# A nanobody against the helix and strand of a Chloroflexota nucleotidyl transferase domain

This site posed a problem of mixed chemistry. A helix presented small polar side chains alongside hydrophobic ones, a neighboring strand offered backbone hydrogen bonds, and charged residues lay around both. A binder had to cover the nonpolar patches while finding partners for any polar groups it cut off from water.

The target was a polymerase nucleotidyl transferase domain-containing protein from an unclassified Chloroflexota bacterium. All structures and binding effects described here were predicted by computation, with no input from experimental measurements.

Target sequence: MIGSKAVRQILYSLRKEAEQVLGKNLVDIFLFGSYAREDFTAESDIDILIVVNKSLTREEKNKMSCIISALSLENEVVIAYVIYKKEFFDNVGTPLILNVKEEGVKG

Starting nanobody: QVQLQESGGGLVQAGSSLRLACAATGSSISNKILGWYRQAPGKQRGMVAIIGVENVTLYADSVKGRFTISRDNAKNTVYLQMNSLKPEDTATYYCHADDLKRYGGIYRNRIYWGQGTQVTVSS

Here is the predicted structure of the unmutated complex.
Amino acid sequence: MIGSKAVRQILYSLRKEAEQVLGKNLVDIFLFGSYAREDFTAESDIDILIVVNKSLTREEKNKMSCIISALSLENEVVIAYVIYKKEFFDNVGTPLILNVKEEGVKG
Amino acid sequence: QVQLQESGGGLVQAGSSLRLACAATGSSISNKILGWYRQAPGKQRGMVAIIGVENVTLYADSVKGRFTISRDNAKNTVYLQMNSLKPEDTATYYCHADDLKRYGGIYRNRIYWGQGTQVTVSS
């Protein structure tokens, strides 16, 4: 089971790798769910929202999935993630988006 | 359920080459993210190489230019070609597969591991 410090390191690594792949298309990365609330267990996923300006290309999607798979493997955690456009994140109140706005932590 | 079995490890001298293979059974690797990681005694495990569904690759900085990951979907096998081996490459090498699942727009990792194969590089 990893703690809050380790999760912050994962987010830092993810941001650095995502900046190299996505460049200016990357807007924000948010942690949400039990790790953001600090009520996680050994069975908890790390829940991440990635906000981008434009839809990812197939190559960008593939690179991002490999990066996140590597982070999940190296840290022995399940990472659950979703990628939304900023326009959608700013303007739509899905349950996930409301949770991120209420409890989310920027990476 | 995927089972992974590594082979090709051994004891070699520095500068030598080895080729690791990881045979998968139980399901196809064609839609999975595959890779190799390694762990030396007293160290944390580290990523070596990852290959995605469309053959996008990532390498650890310490192995770039020396190691090559590849996949053969028809043989349900992933390979690691290791050239110019150094004593620092001594480790147990583990194959892994990520059966990345998508439900309702959310991606979730689902990782399977092999048992490991020992690579020992003497100076």
């Amino acid at each position: 089971m990893i703690g809050s410090k380790a999760v912050r390191q994962i987010l830092y690594s993810l941001r650095k790798e995502a900046e190299q792949v996505l460049g200016k298309n990357l807007v924000d990365i948010f942690l949400f769910g039990s790790y953001a609330r600090e009520d996680f267990t050994a069975e908890s996923d790390i829940d991440i929202l990635i906000v981008v300006n434009k839809s990812l290309t197939r190559e960008e999607k593939n690179k991002m999935s490999c990066i996140i798979s590597a982070l999940s493997l190296e840290n022995e955690v399940v990472i659950a993630y979703v990628i939304y456009k900023k326009e959608f994140f700013d303007n739509v109140g899905t349950p996930l988006i409301l949770n991120v706005k209420e409890e989310g932590v920027k990476g | 359920q995927v089972q992974l079995q590594e082979s090709g490890g051994g004891l070699v001298q520095a500068g030598s080459s080895l080729r690791l293979a990881c045979a998968a059974t139980g399901s196809s690797i064609s839609n999975k993210i595959l890779g190799w990681y390694r762990q030396a005694p007293g160290k944390q495990r580290g990523m070596v190489a990852i290959i995605g569904v469309e053959n996008v690759t990532l390498y650890a900085d310490s192995v770039k230019g020396r190691f090559t990951i590849s996949r053969d979907n028809a043989k349900n096998t992933v390979y690691l070609q290791m050239n110019s081996l150094k004593p620092e490459d001594t480790a147990t090498y583990y194959c892994h597969a990520d059966d990345l699942k998508r439900y309702g727009g959310i991606y979730r990792n689902r990782i399977y591991w092999g048992q490991g194969t020992q690579v020992t590089v003497s100076s």

Residues are numbered sequentially along each chain, without an antibody numbering scheme. In the starting model, the nanobody's CDR1, CDR2 and framework lay against the target's helical surface from R58 to L73, while CDR3 also ran along the target strand at I79 to Y81. Every substitution was made in the nanobody, and each step was built on and compared with the best design so far.

## CDR3 and CDR1 along the helix and strand

Step 1 introduced N109R in CDR3, and the variant was predicted to bind much more weakly. N109 had rested against target S72 and hydrogen-bonded to the backbone of target I79. The arginine variant gave no reliable model of the complex, so its contacts were unknown. A long, charged side chain may have been hard to fit between helix and strand.

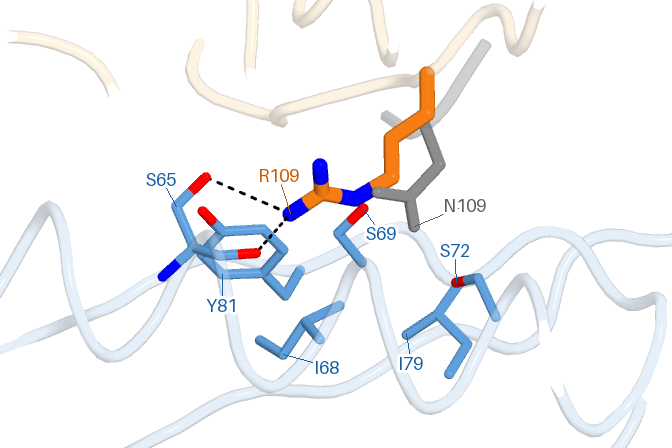
N109R near target I68, S72 and I79, with the old side chain in gray, the new one in orange and target residues in blue. Each close-up shows one of several predicted models, with close polar atoms joined by dashes; the discussion ignores those that don't recur across predictions.

Step 2, I111Q in CDR3, was strongly disfavored by the calculation. I111 had lain against target S72 and L73, and with glutamine the complex could not be modelled with confidence. A polar amide was probably a poor cover for the leucine, which binder Y37, H96 and W113 also touched.

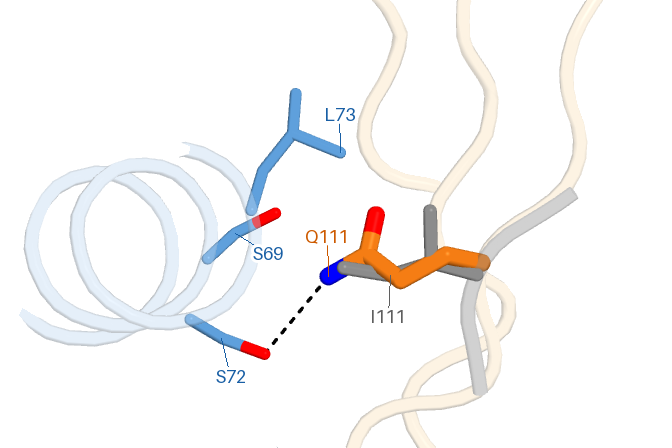
I111Q with target S69, S72 and L73.

In step 3, I33D/G105D/Y107L improved predicted binding and became the best design so far. In CDR1, I33 had contacted target S65, C66 and S69, whereas D33 hydrogen-bonded to S65. In CDR3, G105 had only grazed target Y81 and V82, but D105 reached target Y84, lying against it and forming a hydrogen bond. L107 kept the tyrosine's backbone pairing and packing with target Y81.

Elsewhere, binder R45 gained a hydrogen bond to the backbone of target L73, while binder W113 lost touch with that leucine. Carboxylates are good partners for serine and tyrosine hydroxyls, which may explain the gain, but no single substitution could be credited.

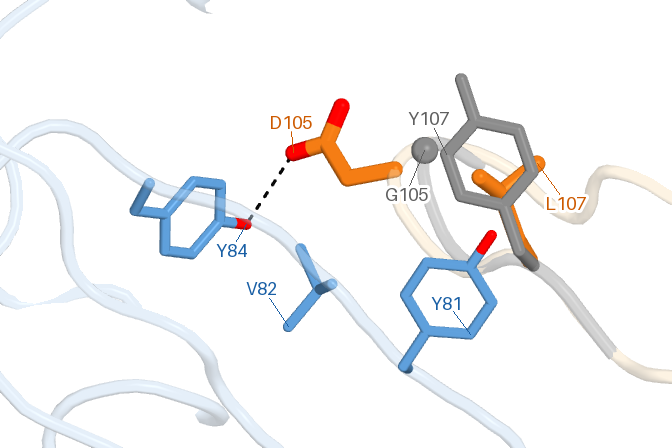
Y107L and G105D beside target Y81, V82 and Y84.

## CDR2 and CDR3 across the site

V56E/D98L/L107Y, in step 4, was expected to be a far weaker binder and yielded no dependable bound structure. V56 in CDR2 had sat against target N62 and K63. In CDR3, D98 had hydrogen-bonded to target S69, and L107 had paired with target Y81. Leucine at 98 could not supply that side-chain bond, and glutamate put a charge at a packing position, but their separate effects were unknown.

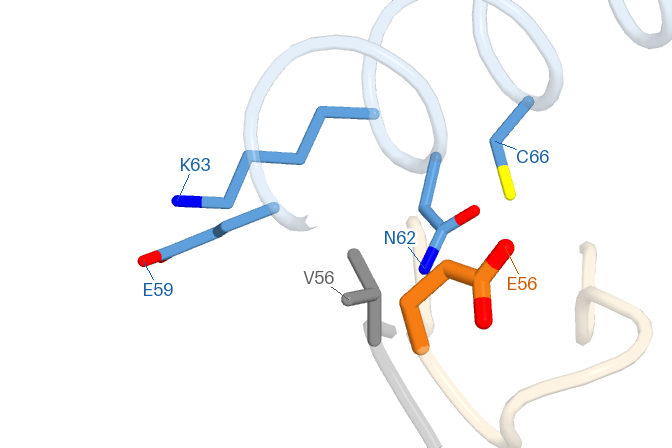
V56E among target E59, N62, K63 and C66.

Step 5 made I50L in CDR2, which scored far below the best design so far. Both isomers touched target C66 and A70, so the local contacts did not explain the drop. Further away, binder R45 lost its hydrogen bond to target L73 and its packing against target E74 and E76, while binder W113 regained L73. Moving the side-chain branch may have altered how the nanobody sat on the helix.

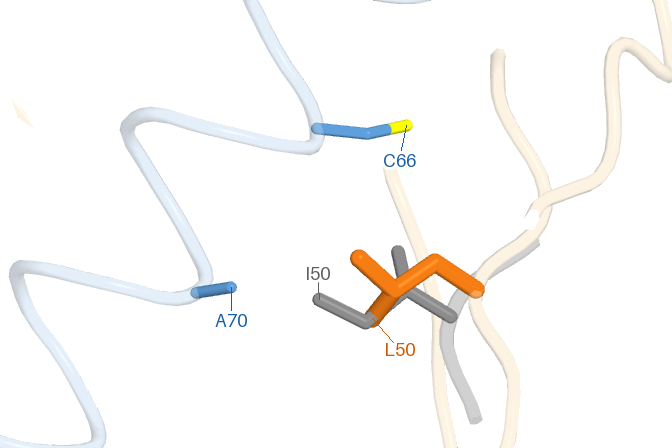
I50L facing target C66 and A70.

Predicted binding was sharply reduced by D105Y, the CDR3 substitution of step 6. The aspartate had hydrogen-bonded to target Y84, and no convincing complex emerged with tyrosine. Although tyrosine can also form hydrogen bonds, its neutral hydroxyl sits at the end of a bulky ring and probably could not stand in for a compact carboxylate.

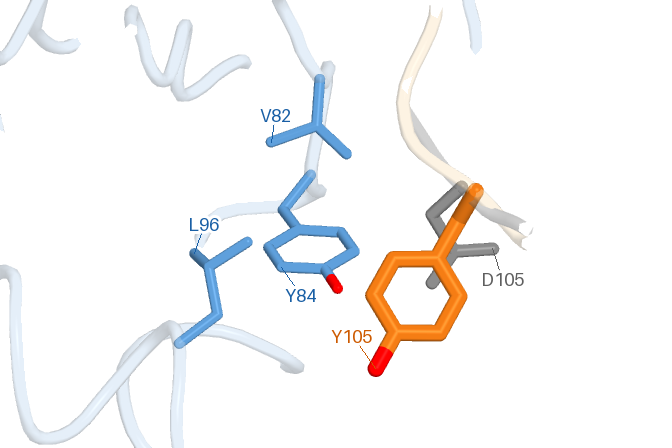
D105Y near target V82, Y84 and L96.

Step 7 changed the next CDR3 residue with I106R, and the calculation disfavored it. Isoleucine had contacted target A80 and L96. Arginine kept L96 and formed a salt bridge with target D47, but gave up A80, and binder R45 lost its bond to target L73. The new ion pair apparently did not repay the lost packing and the cost of drawing a charge out of water.

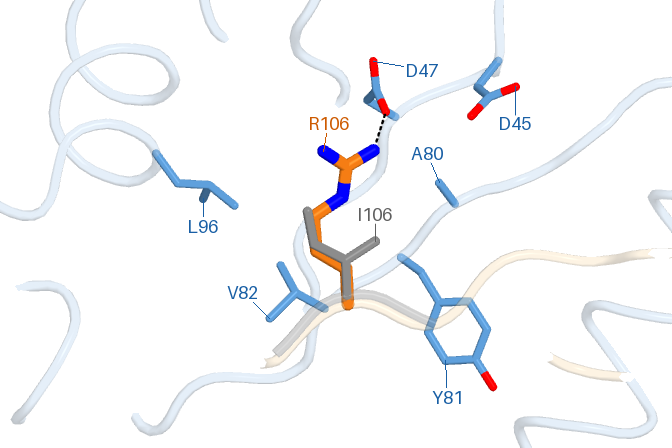
I106R with target D45, D47, A80 and L96.

With G52S/E54D/N109Q in step 8, predicted binding was essentially unchanged, and the substitutions were not carried forward. In CDR2, G52 had scarcely reached target C66, whereas S52 hydrogen-bonded to target N62. D54 preserved the salt bridge to target R58 and also bonded to N62.

In CDR3, Q109 kept the asparagine's bond to target S72 and its backbone pairing with target I79. It touched target I68 but lost the side-chain bond to I79. Binder D98 and I111 also lost some packing on the helix, so gains and losses may have cancelled.

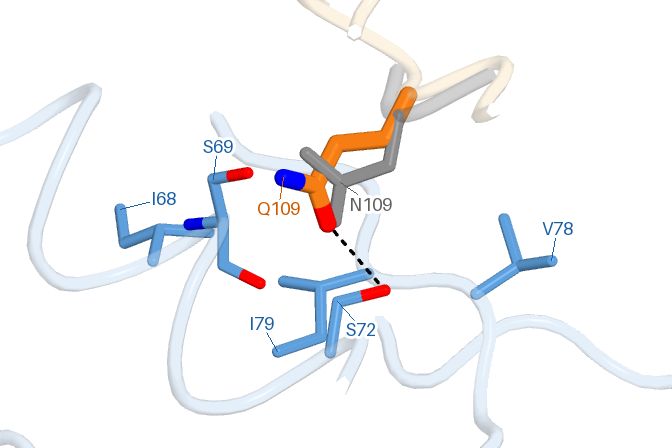
N109Q between target I68, S72 and I79.

Step 9, D33I/L107Y/N109H, was predicted to bind more weakly. I33 traded the hydrogen bond to target S65 for packing on S65 and S69, and Y107 engaged target Y81 as leucine had. H109 kept the backbone pairing with target I79 and spread across target I68, S69, S72 and Y81, but lost the asparagine's side-chain hydrogen bonds. Binder I106 also came away from target A80. Broader packing seemed not to compensate for the lost polar bonds, though the cause was not isolated.

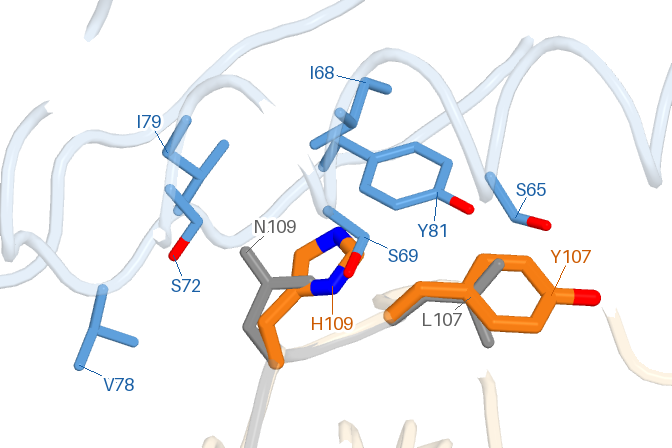
N109H and L107Y with target I68, S72, I79 and Y81.

In step 10, N109S alone was favored by the calculation and became the best design so far. Serine gave up the asparagine's hydrogen bonds to target S72 and I79 and made only glancing contact there. The gains appeared at target N62, which now bonded to binder D33 and to the backbone of binder V53 and E54. A smaller residue at 109 may have let CDR1 and CDR2 settle more closely onto the helix.

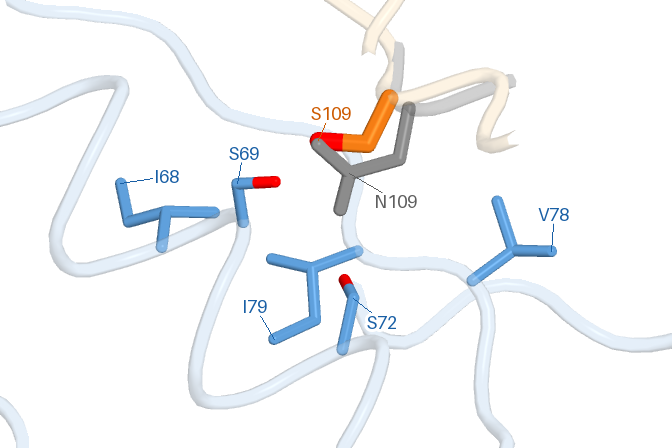
N109S near target I68, S72, V78 and I79.

## CDR3 from the helix end to the strand

Step 11 made I111Q in the design carrying S109, and it was expected to be a much weaker binder. Isoleucine had been resting on target L73, and the glutamine variant again lacked a trustworthy pose. The same result in two backgrounds suggested that this position needed a nonpolar surface.

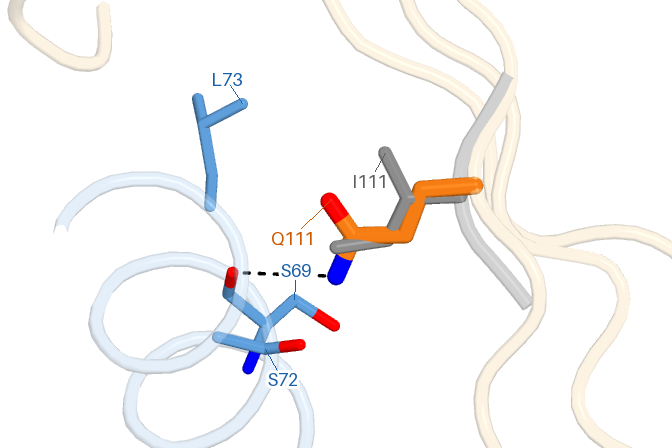
I111Q beside target S69, S72 and L73.

R108H, in step 12, greatly reduced predicted binding. R108 had stretched across target V78 and A80 and formed a salt bridge with target D45. No confident placement was found for the histidine variant. Being shorter and mostly uncharged at neutral pH, histidine probably matched neither the arginine's reach nor its attraction to the aspartate.

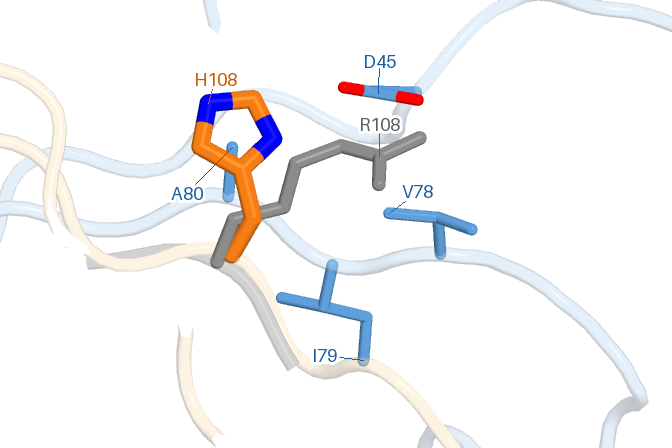
R108H with target D45, V78 and A80.

Step 13 introduced D105F, and the design was predicted to bind far more weakly. Phenylalanine still lay against target Y84 but could not form the aspartate's hydrogen bond. Together with the tyrosine result, this suggested that Y84 was better met by a small polar acceptor than by another aromatic ring.

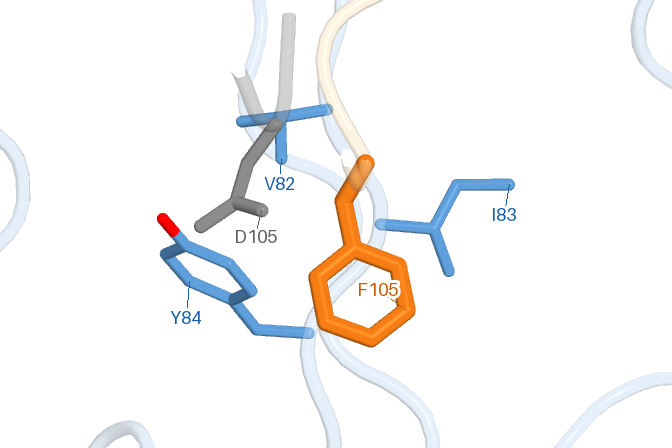
D105F near target V82, I83 and Y84.

## CDR2 and CDR3 on the helix face

E54D/V56N/S109N, in step 14, scored far below the best design so far. D54 kept the salt bridge to target R58 and a bond to target N62, but lost the glutamate's packing on both. V56 had contacted target E59, N62 and K63, whereas N56 hardly touched the helix. N109 recovered its bonds to target S72 and I79, while binder D33 lost target N62 and C66. The pattern suggested a looser hold around N62, without showing which substitution was responsible.

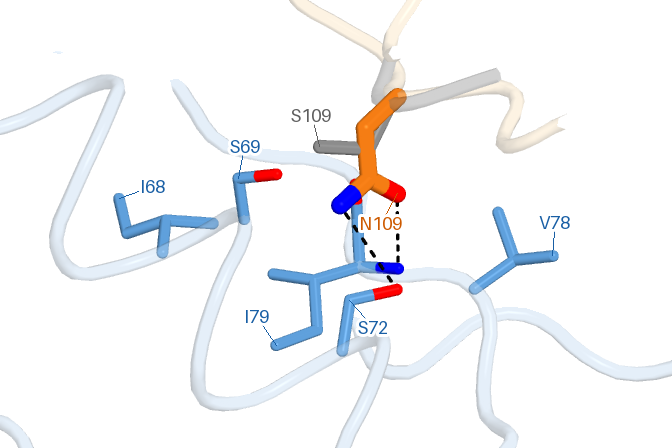
S109N among target I68, S72 and I79.

The calculation strongly disfavored E54S/L107S/S109N in step 15. S54 hydrogen-bonded to target N62 but lost the salt bridge and packing with target R58. S107 kept the backbone pairing and contact with target Y81, and N109 regained its bonds to target S72 and I79. As in the previous step, binder D33 lost target N62 and C66. Losing the charge at 54, shrinking 107 and restoring asparagine could each have contributed.

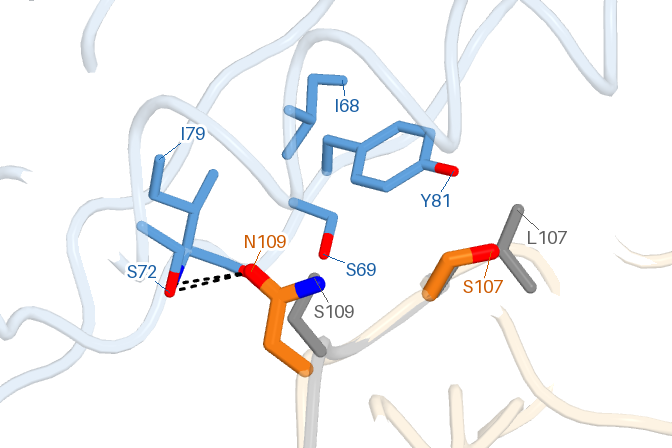
S109N and L107S with target S72, I79 and Y81.

Step 16 made the single CDR2 substitution V56G, and predicted binding fell steeply. Glycine lost the valine's packing against target E59, N62 and K63, only brushing N62 and C66. Binder D33 again lost its contacts with those two residues, and gains elsewhere, including a bond from binder S109 to target S72, did not compensate. Valine probably braced CDR2 against the nonpolar stems of these polar target side chains, and glycine may also have loosened the loop.

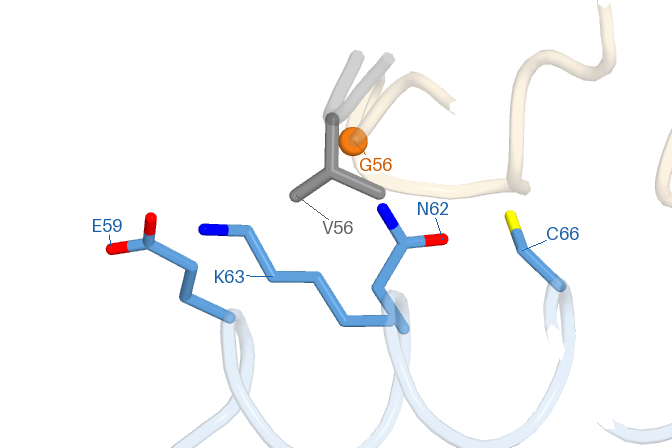
V56G facing target E59, N62, K63 and C66.

In step 17, I111W in CDR3 was predicted to bind more tightly and became the best design so far. Isoleucine had touched only target L73 in this background, while tryptophan covered both S72 and L73. Binder W113 also returned to L73, although binder R45 lost its bond to that residue's backbone and binder D98 lost its packing on target S69. The broad indole ring probably buried the leucine more fully, consistent with the poor predictions for glutamine.

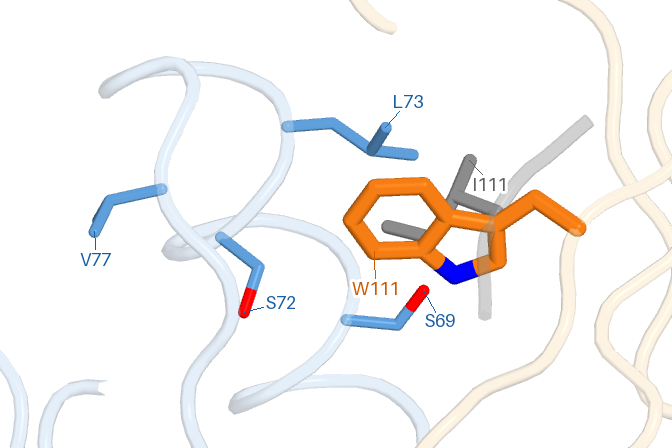
I111W with target S69, S72, L73 and V77.

Step 18, G52S in CDR2, was expected to give a far weaker binder. G52 had only skimmed target N62 and C66, and the serine variant could not be placed reliably. Serine had been tolerated in step 8, with different accompanying substitutions and before S109 and W111 were present. The newer arrangement around N62 may have left no room for a side chain, though no model confirmed this.

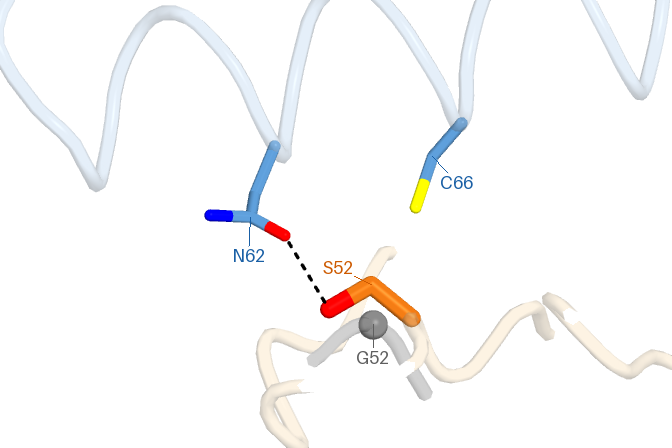
G52S near target N62 and C66.

E54Q, the CDR2 substitution of step 19, was heavily disfavored by the calculation and gave no credible bound model. E54 had lain against target R58 and N62, with its backbone bonded to N62. Glutamine is almost the same size, which pointed to the loss of negative charge near R58. That inference was tentative, because the salt bridge seen earlier was absent from the model of the best design so far.

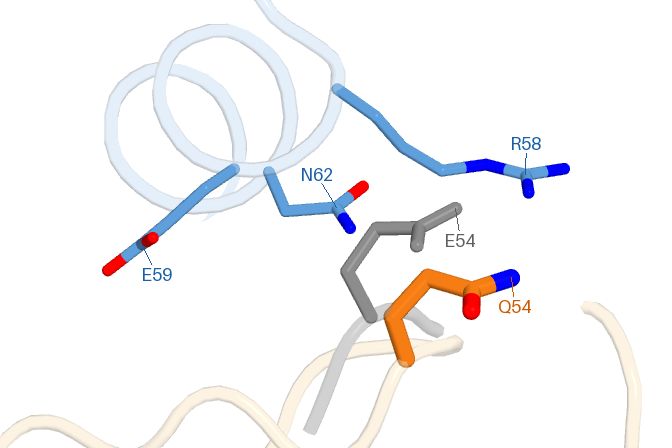
E54Q with target R58, E59 and N62.

## The resulting interface

The best design overall was that of step 17, carrying I33D/G105D/Y107L/N109S/I111W. It was predicted to bind much more tightly than the starting nanobody, and its interface was modelled with confidence.

Final nanobody: QVQLQESGGGLVQAGSSLRLACAATGSSISNKDLGWYRQAPGKQRGMVAIIGVENVTLYADSVKGRFTISRDNAKNTVYLQMNSLKPEDTATYYCHADDLKRYGDILRSRWYWGQGTQVTVSS

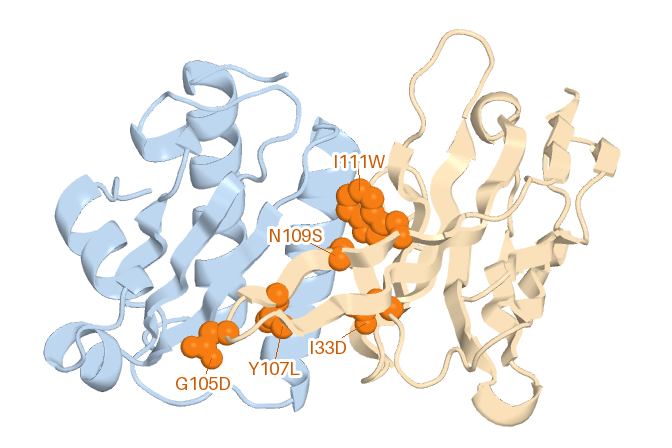
The whole final complex, with the target in pale blue, the binder in pale orange and side chains that differ from the start as orange spheres.

Around target R58 to C66, the predictions favored close packing supported by hydrogen bonds to N62 and S65. The preferred binder residues were isoleucine at 50, glycine at 52, an acidic residue at 54 and valine at 56. Aspartate at 33 supplied bonds to N62 and S65, although its effect was never isolated. Further along the helix, binder D98 bonded to target S69, and target L73 was best covered by tryptophan at 111, alongside binder Y37, H96 and W113.

Along the strand, the predictions favored aspartate at binder position 105 for target Y84, a hydrophobic residue at 106, and arginine at 108 for target D45. Position 107 paired with target Y81 through its backbone, leaving its side-chain preference unresolved. At 109, small serine was preferred to asparagine despite making less local contact.

The calculations argued against aromatic rings at binder position 105, arginine at 106 or 109, histidine at 108 and glutamine at 111. They also disfavored removing the side chain at 56, and even the modest changes I50L, E54Q and, on its own, G52S. Overall, they favored a binder that covered target L73 broadly, met the strand's polar neighbors with matching charges and hydrogen bonds, and stayed close against the helix at N62.